User: The target is a nucleoside triphosphate pyrophosphatase from Alphaproteobacteria: MTTHPAHSKKGNHPTLILASGSAARKAMLEQAGLDFSIHPASIDEALLSQQADTPEAKARLLAREKALHVSREFKDAPVIGSDQILCLGQEIFSKAKDTNDALAKLRRLSGRTHRLISAVAVARNGEVLWDYQDFADLSMRALDEDFLARYAERAGDALTSCVGGYQIEGAGAWLFDAVKGDFFTIMGMPLLALLGYLYEEHRIGP

The starting design is a 79-residue minibinder: MSAEETESIQIRAYMALRLGLNGARGSREEGIRDAARRAKKIYDELSPEQREAFIAAVRFQLRTFFNEDSDEIVRLILQ

Predicted complex (target, then binder):
């Protein structure tokens, strides 16, 4: 239905592809009313990220490489690649291995402002056509050990399943003094910029 | 509820609130009623467990991303 305006017939357009297994990114495109298929990229992110020096450059590189990799498998289809990095200055945080690691990471974020960087790229036939990145800054409260213990009980599996040890929409709301940035960027992708590009350059839209 | 369900509920809640409040065609009150109407359609489709998560999402998002008090919108959803 996404179909439609000037309604070209379905089947006259290559299918848009999301090169991500992320539920949040899938939900963003679904709620925007897009027709797409999902084909997660299989790339060595750790190895590839070594080619870039800053969190911003790493996020951009990984988004581009995911889109490129899948675009070589599907002729003429535009492919969306995306990546999100949590950083404190130049230090990149990954998911915690266990509860103790998660608490150590939270102590390091305590009282400071960290950044979520979300990058997106569109590729076709092995060529990046467009990319974009945005960020959100999250200012965490100073956390004492009593608070951390109570938070850990409430957060449950978010401590290890989410980068930073939080889902901001749940128990993580207690962690922050301020949130500056776009909701979609925080959830994993700068959706509005992507939709603008798809409409302007590919006539993909509601 | 899985983390994936939680993320989906968050995005659906956000889109309903954004379309109502930021797309307002007139007064702030009309935007509040439109946001509540859109959110109620989602709420009515959900299971009891999902409804609880959805209302929590609405309250959090109104405070965090829209700078709005949630009480009126939540009351309208629950009518």
């Amino acid at each position: 239905m996404t179909t439609h305006p000037a309604h070209s017939k379905k089947g006259n357009h290559p299918t848009l592809i999301l090169a991500s297994g992320s539920a949040a990114r899938k939900a963003m495109l679904e709620q925007a009313g897009l027709d797409f298929s999902i084909h997660p990229a299989s790339i060595d992110e750790a190895l590839l990220s070594q080619q870039a020096d800053t969190p911003e450059a790493k996020a951009r590189l990984l988004a581009r490489e995911k889109a490129l990799h899948v675009s070589r498998e599907f002729k003429d289809a535009p492919v969306i690649g995306s990546d999100q990095i949590l950083c404190l200055g130049q230090e990149i945080f990954s998911k915690a291995k266990d509860t103790n690691d998660a608490l150590a990471k939270l102590r390091r974020l305590s009282g400071r402002t960290h950044r979520l960087i979300s990058a997106v790229a569109v590729a076709r036939n092995g060529e990046v056509l467009w990319d974009y990145q945005d960020f959100a800054d999250l200012s965490m409260r100073a956390l004492d050990e009593d608070f951390l213990a109570r938070y850990a009980e409430r957060a449950g599996d978010a401590l290890t399943s989410c980068v930073g040890g939080y889902q901001i929409e749940g128990a993580g709301a207690w962690l922050f003094d301020a949130v500056k940035g776009d909701f979609f960027t925080i959830m994993g992708m700068p959706l509005l910029a992507l939709l603008g590009y798809l409409y302007e350059e590919h006539r993909i839209g509601p | 509820m899985s983390a994936e369900e939680t993320e989906s509920i968050q995005i659906r809640a956000y889109m309903a609130l954004r379309l109502g409040l930021n797309g307002a065609r007139g007064s702030r009150e009309e935007g509040i009623r439109d946001a509540a109407r859109r959110a109620k359609k989602i709420y009515d489709e959900l299971s009891p467990e999902q409804r609880e998560a959805f209302i929590a999402a609405v309250r959090f998002q109104l405070r965090t991303f829209f700078n709005e008090d949630s009480d009126e919108i939540v009351r309208l959803i629950l009518q």

How does it sit on the target?

Model: Binder helix 1 lies along the target's A23, A24, A27, M28 and Q31, and also reaches E169, F183, F184 and M187. Binder helix 3 covers the target's I168, E169, A173, V179, F183 and I186. All structures and outcomes here are computed predictions, with nothing measured in an assay. Each round is compared with the reference, the best design so far.

User: The binder's F60 rests against the target's I168, E169 and A173. What does F60V do?

Model: The variant is predicted to bind much more weakly, and the starting design remains the reference. No reliable pose emerges, but valine is probably too short to fill the ring's space.

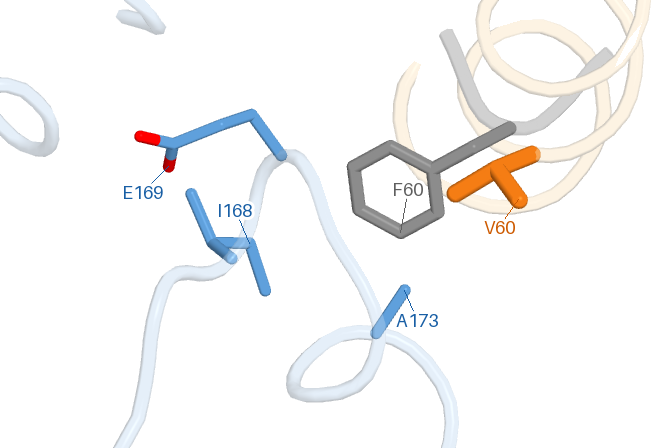
F60V beside target I168, E169 and A173, with the old side chain gray, the new one orange and target residues blue. Each close-up shows one of several predicted models, with close polar atoms joined by dashes; the text goes by what most predictions agree on, which may be fewer bonds.

User: What about I11V? That isoleucine meets the target's A27, M28, Q31 and F183.

Model: Predicted affinity is about the same, so I11 stays. Valine touches the target's A24, A27 and M28, letting go of Q31 and F183. A slightly smaller branched hydrophobe apparently suffices.

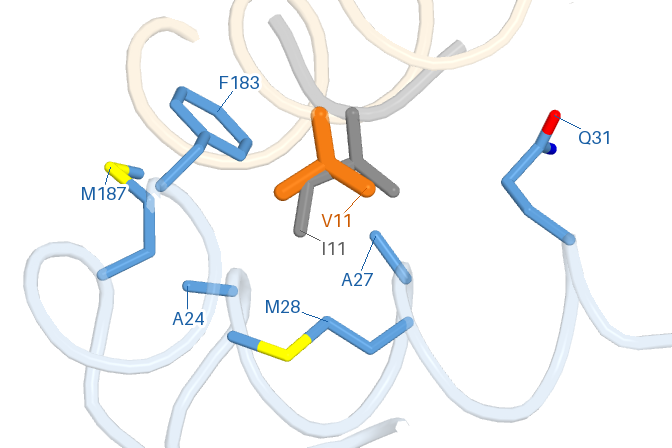
I11V among target A24, A27, M28, Q31, F183 and M187.

User: The binder's R63 only grazes the target's A173. How does R63W fare?

Model: Predicted affinity decreases sharply, and the change is dropped. The variant cannot be placed with confidence. A rigid indole may not fit at this edge, or the charge may matter; the faint original contact doesn't settle it.

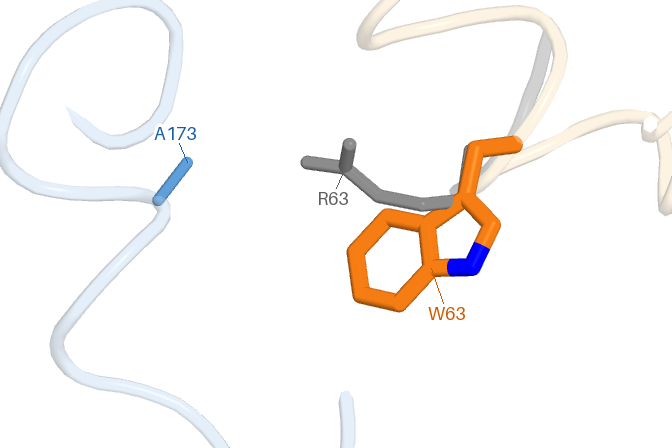
R63W laid onto the earlier design's pose, near target A173.

User: R12K swaps one positive residue for another, where the binder leans on the target's Q31. What happens?

Model: This design is predicted to bind far more weakly, so R12 stays. There is no trustworthy pose to inspect. Charge alone seems insufficient, and arginine's reach or flat guanidinium group may be needed.

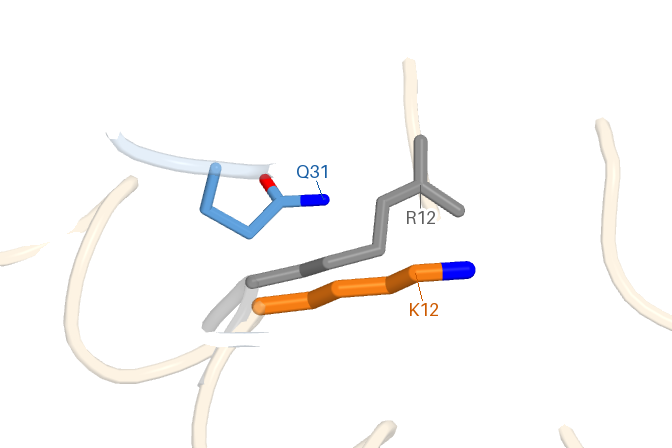
R12K next to target Q31.

User: And Q10L, where the binder's glutamine lies against the target's E169?

Model: Predicted affinity hardly moves, and the reference stands. Leucine touches the target's E169 and M187, while the binder's Q61 gains a hydrogen bond to E169. The additions bring no clear benefit, but glutamine's amide looks dispensable.

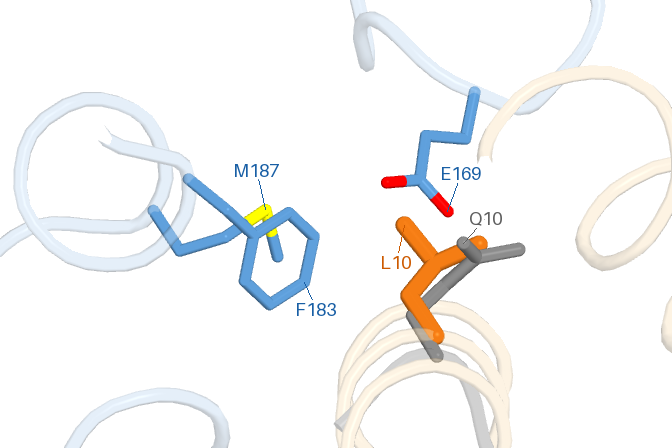
Q10L with target E169, F183 and M187.

User: The binder's E4 contacts the target's A23. What comes of E4W?

Model: It is predicted to bind more weakly and is set aside. Tryptophan leaves A23 for the target's K26, perhaps because the ring is too bulky for the original spot.

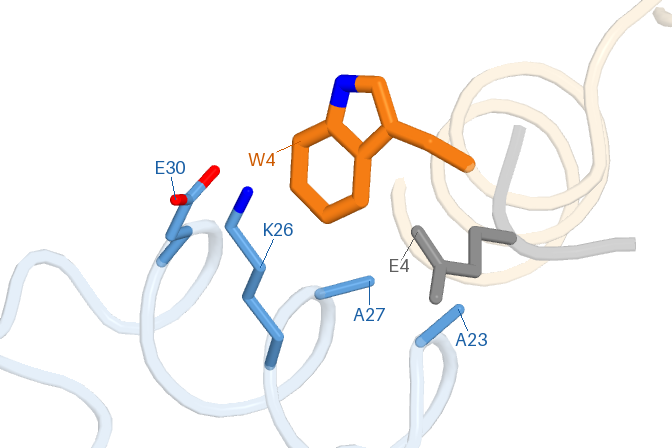
E4W near target A23, K26, A27 and E30.

User: What about A3V, at a binder alanine that just brushes the target's Q167?

Model: Predicted affinity increases, and this becomes the reference. Valine nestles against Q167, and its backbone hydrogen-bonds to that residue. The extra carbons probably help seat the start of helix 1 on this target loop.

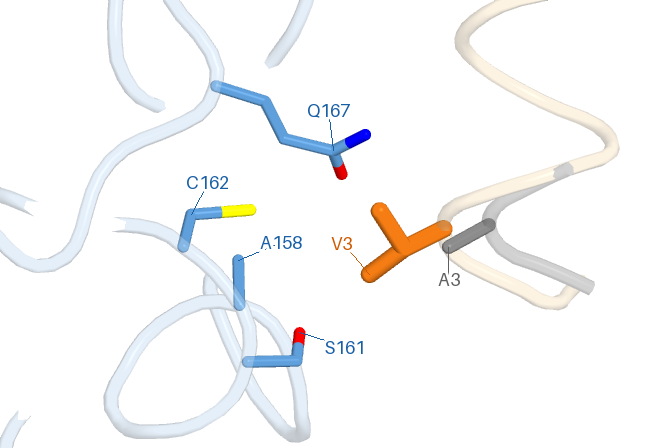
A3V with target A158, S161, C162 and Q167.

User: E4D shortens the binder's acidic side chain beside the target's A23. Does that matter?

Model: Predicted affinity is essentially unchanged, so E4 remains. Aspartate still reaches A23, suggesting that glutamate's full length is unnecessary.

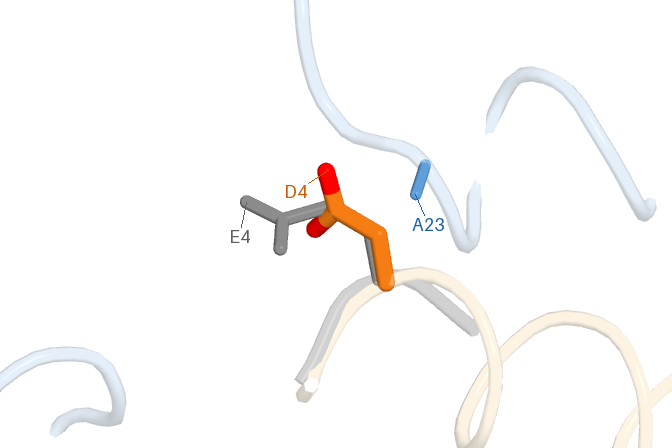
E4D beside target A23.

User: The binder's M15 sits against the target's Q31 and F184. What does M15F do?

Model: The variant is predicted to bind more tightly, and F15 joins V3 in the reference. Phenylalanine keeps both neighbors and adds the target's A32 and L191. Its broad ring likely covers this hydrophobic patch more fully than a slender methionine.

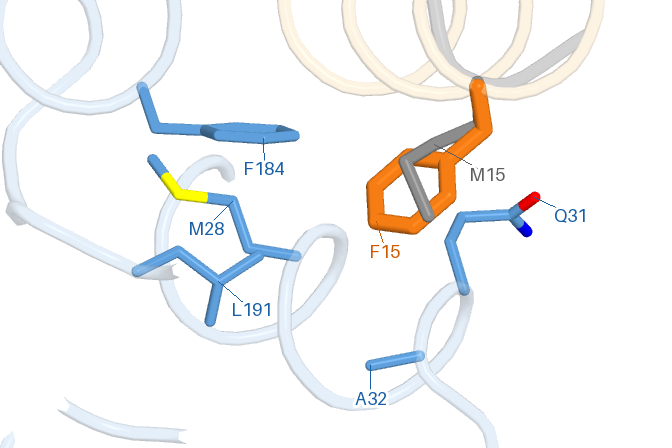
M15F among target M28, Q31, A32, F184 and L191.

User: How about R12N, at the binder arginine lying on the target's Q31?

Model: Predicted affinity decreases steeply, so arginine is kept. Asparagine hydrogen-bonds to Q31, and the binder's R18 reaches the target's L192. However, the binder's Q61 loses the contact and hydrogen bond it makes with target E169 in the current reference. Together with lysine's result, this suggests something specific to arginine, which the contacts don't reveal.

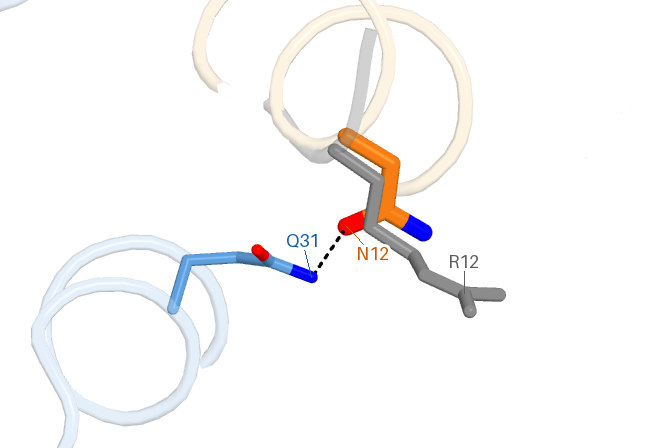
R12N next to target Q31.

User: L78, on binder helix 4, has no lasting contact with the target. What follows from L78E?

Model: Predicted affinity stays about level, and the change is not adopted. Glutamate also stays clear of the target, which probably explains the indifference.

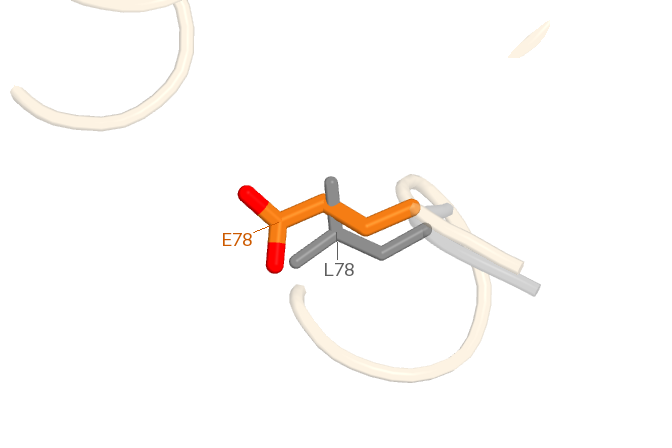
L78E, with no target residue close enough to draw.

User: The binder's F65 lies against the target's V179, F183 and I186. What about F65R?

Model: The design is predicted to bind much more weakly, so F65 stays. No dependable pose is found. Burying a charge among those nonpolar side chains is likely costly, as is losing the ring.

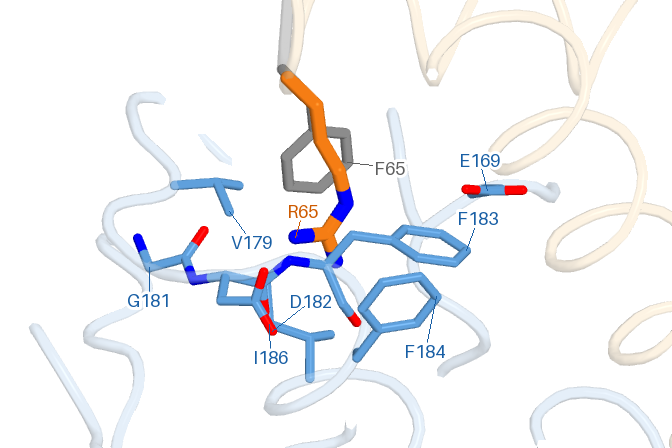
F65R laid onto the earlier design's pose, with target E169, V179, G181, D182, F183, F184 and I186.

User: Q10A trims the binder's glutamine beside the target's E169. How does it fare?

Model: It is predicted to bind more tightly, and A10 enters the reference. Alanine still touches E169, and the binder's T6 now does too. The binder's F60 and Q61 lose hold of E169, including Q61's hydrogen bond, and its E7 comes close to that like charge. Since leucine made little difference earlier, small size may be what lets helix 1 settle closer, though the contacts alone don't explain the gain.

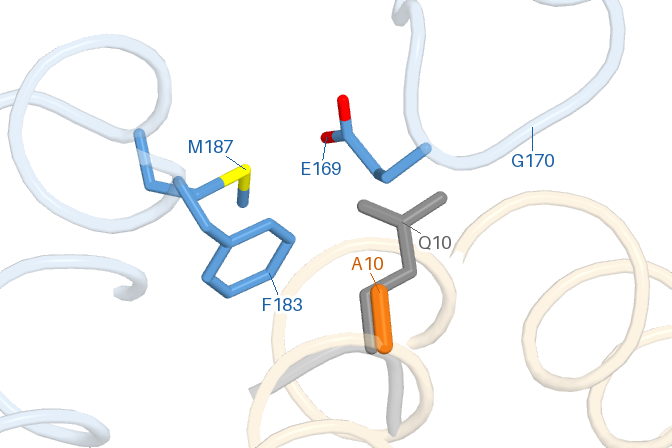
Q10A with target E169, G170, F183 and M187.

User: The binder's Q61 now only skims the target's F183. What does Q61L do?

Model: Predicted affinity is much the same, and Q61 is retained. Leucine makes fuller contact with F183, a chemically suitable partner, but apparently adds little.

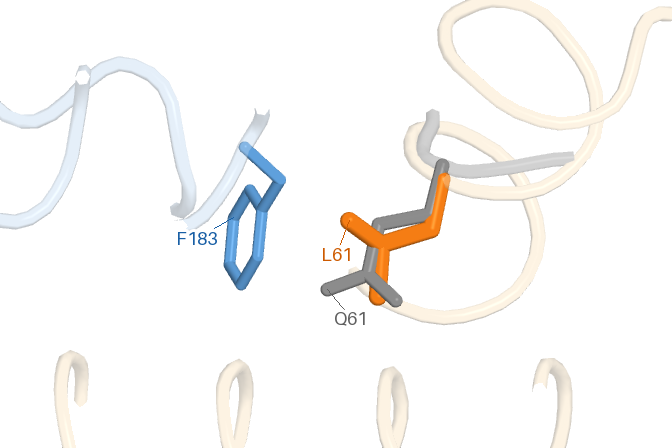
Q61L beside target F183.

User: In the reference, the binder's I11 touches the target's A24, A27, M28, Q31, F183 and M187. What happens with I11A?

Model: Predicted affinity decreases greatly, and isoleucine stays. Alanine reaches only A27. Valine was tolerated, so this pocket seems to accept a little trimming, whereas a lone methyl probably leaves it hollow.

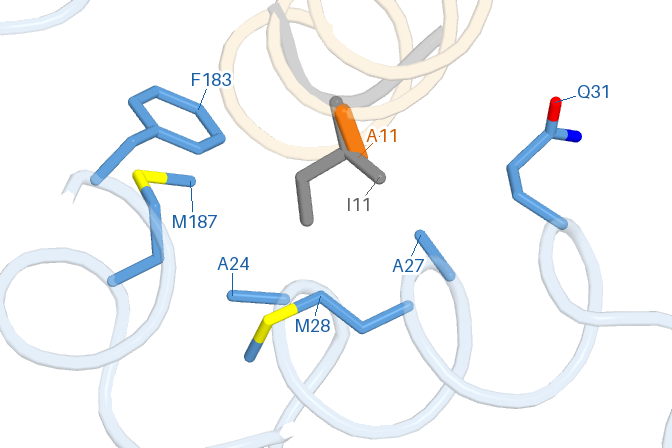
I11A among target A24, A27, M28, Q31, F183 and M187.

User: And E4A, which removes the binder's charge next to the target's A23?

Model: There is no real shift in predicted affinity, so the reference holds. Alanine scarcely reaches A23, implying that neither the charge nor this contact contributes much.

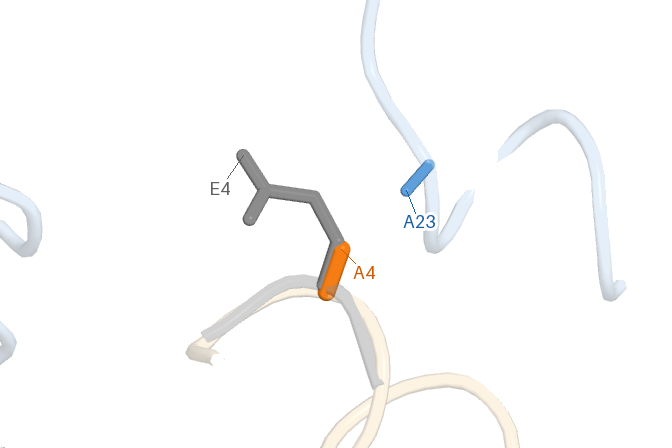
E4A beside target A23.

User: E4I puts a branched hydrophobe where the binder's glutamate meets the target's A23. What is the result?

Model: It is predicted to bind about as tightly as the reference, which keeps E4. Isoleucine retains the A23 contact. The position seems permissive, with only bulky tryptophan lowering predicted affinity.

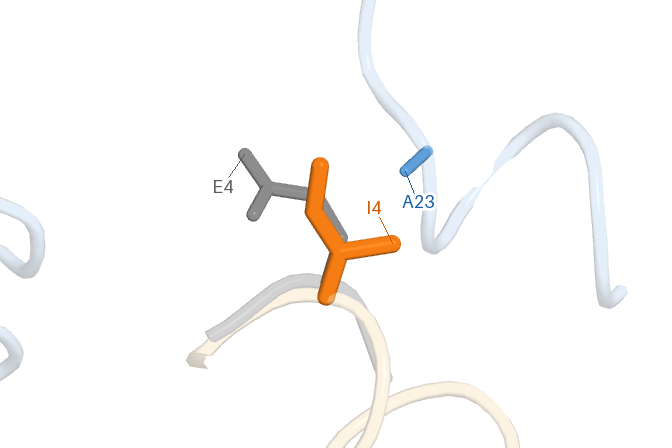
E4I beside target A23.

User: Which design is best overall?

Model: The one carrying A3V/Q10A/M15F, which has a confidently modelled interface and is predicted to bind far more tightly than the start: MSVEETESIAIRAYFALRLGLNGARGSREEGIRDAARRAKKIYDELSPEQREAFIAAVRFQLRTFFNEDSDEIVRLILQ

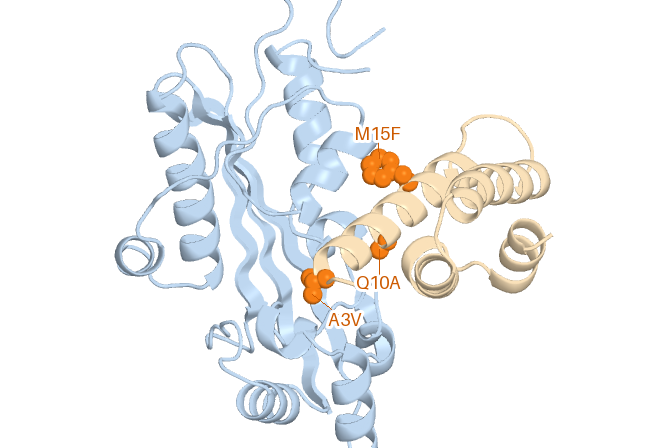
The whole final complex, with the target pale blue, the binder pale orange and side chains that differ from the start as orange spheres.

User: What does this target want from a binder?

Model: The predictions favor well-fitted hydrophobic side chains on binder helices 1 and 3. Position 11 needs a branched one, isoleucine or valine, against the target's A24, A27 and M28. Phenylalanine suits position 15, by the target's A32, F184 and L191; position 60, by I168 and A173; and position 65, by V179, F183 and I186. The binder's Y14 also lies on the target's F183 and F184, but its importance is untested.

Around that core, the predictions favor valine at binder position 3 against the target's Q167, alanine at 10 beside E169, and arginine at 12 beside Q31. Binder positions 61 and 78 tolerate the changes tried, and position 4 accepts small or medium side chains.

They argue against shrinking the binder's I11 to alanine or F60 to valine, putting arginine at 65, replacing R12 even with lysine, and placing tryptophan at 4 or 63. An added contact or hydrogen bond does not by itself mean higher predicted affinity.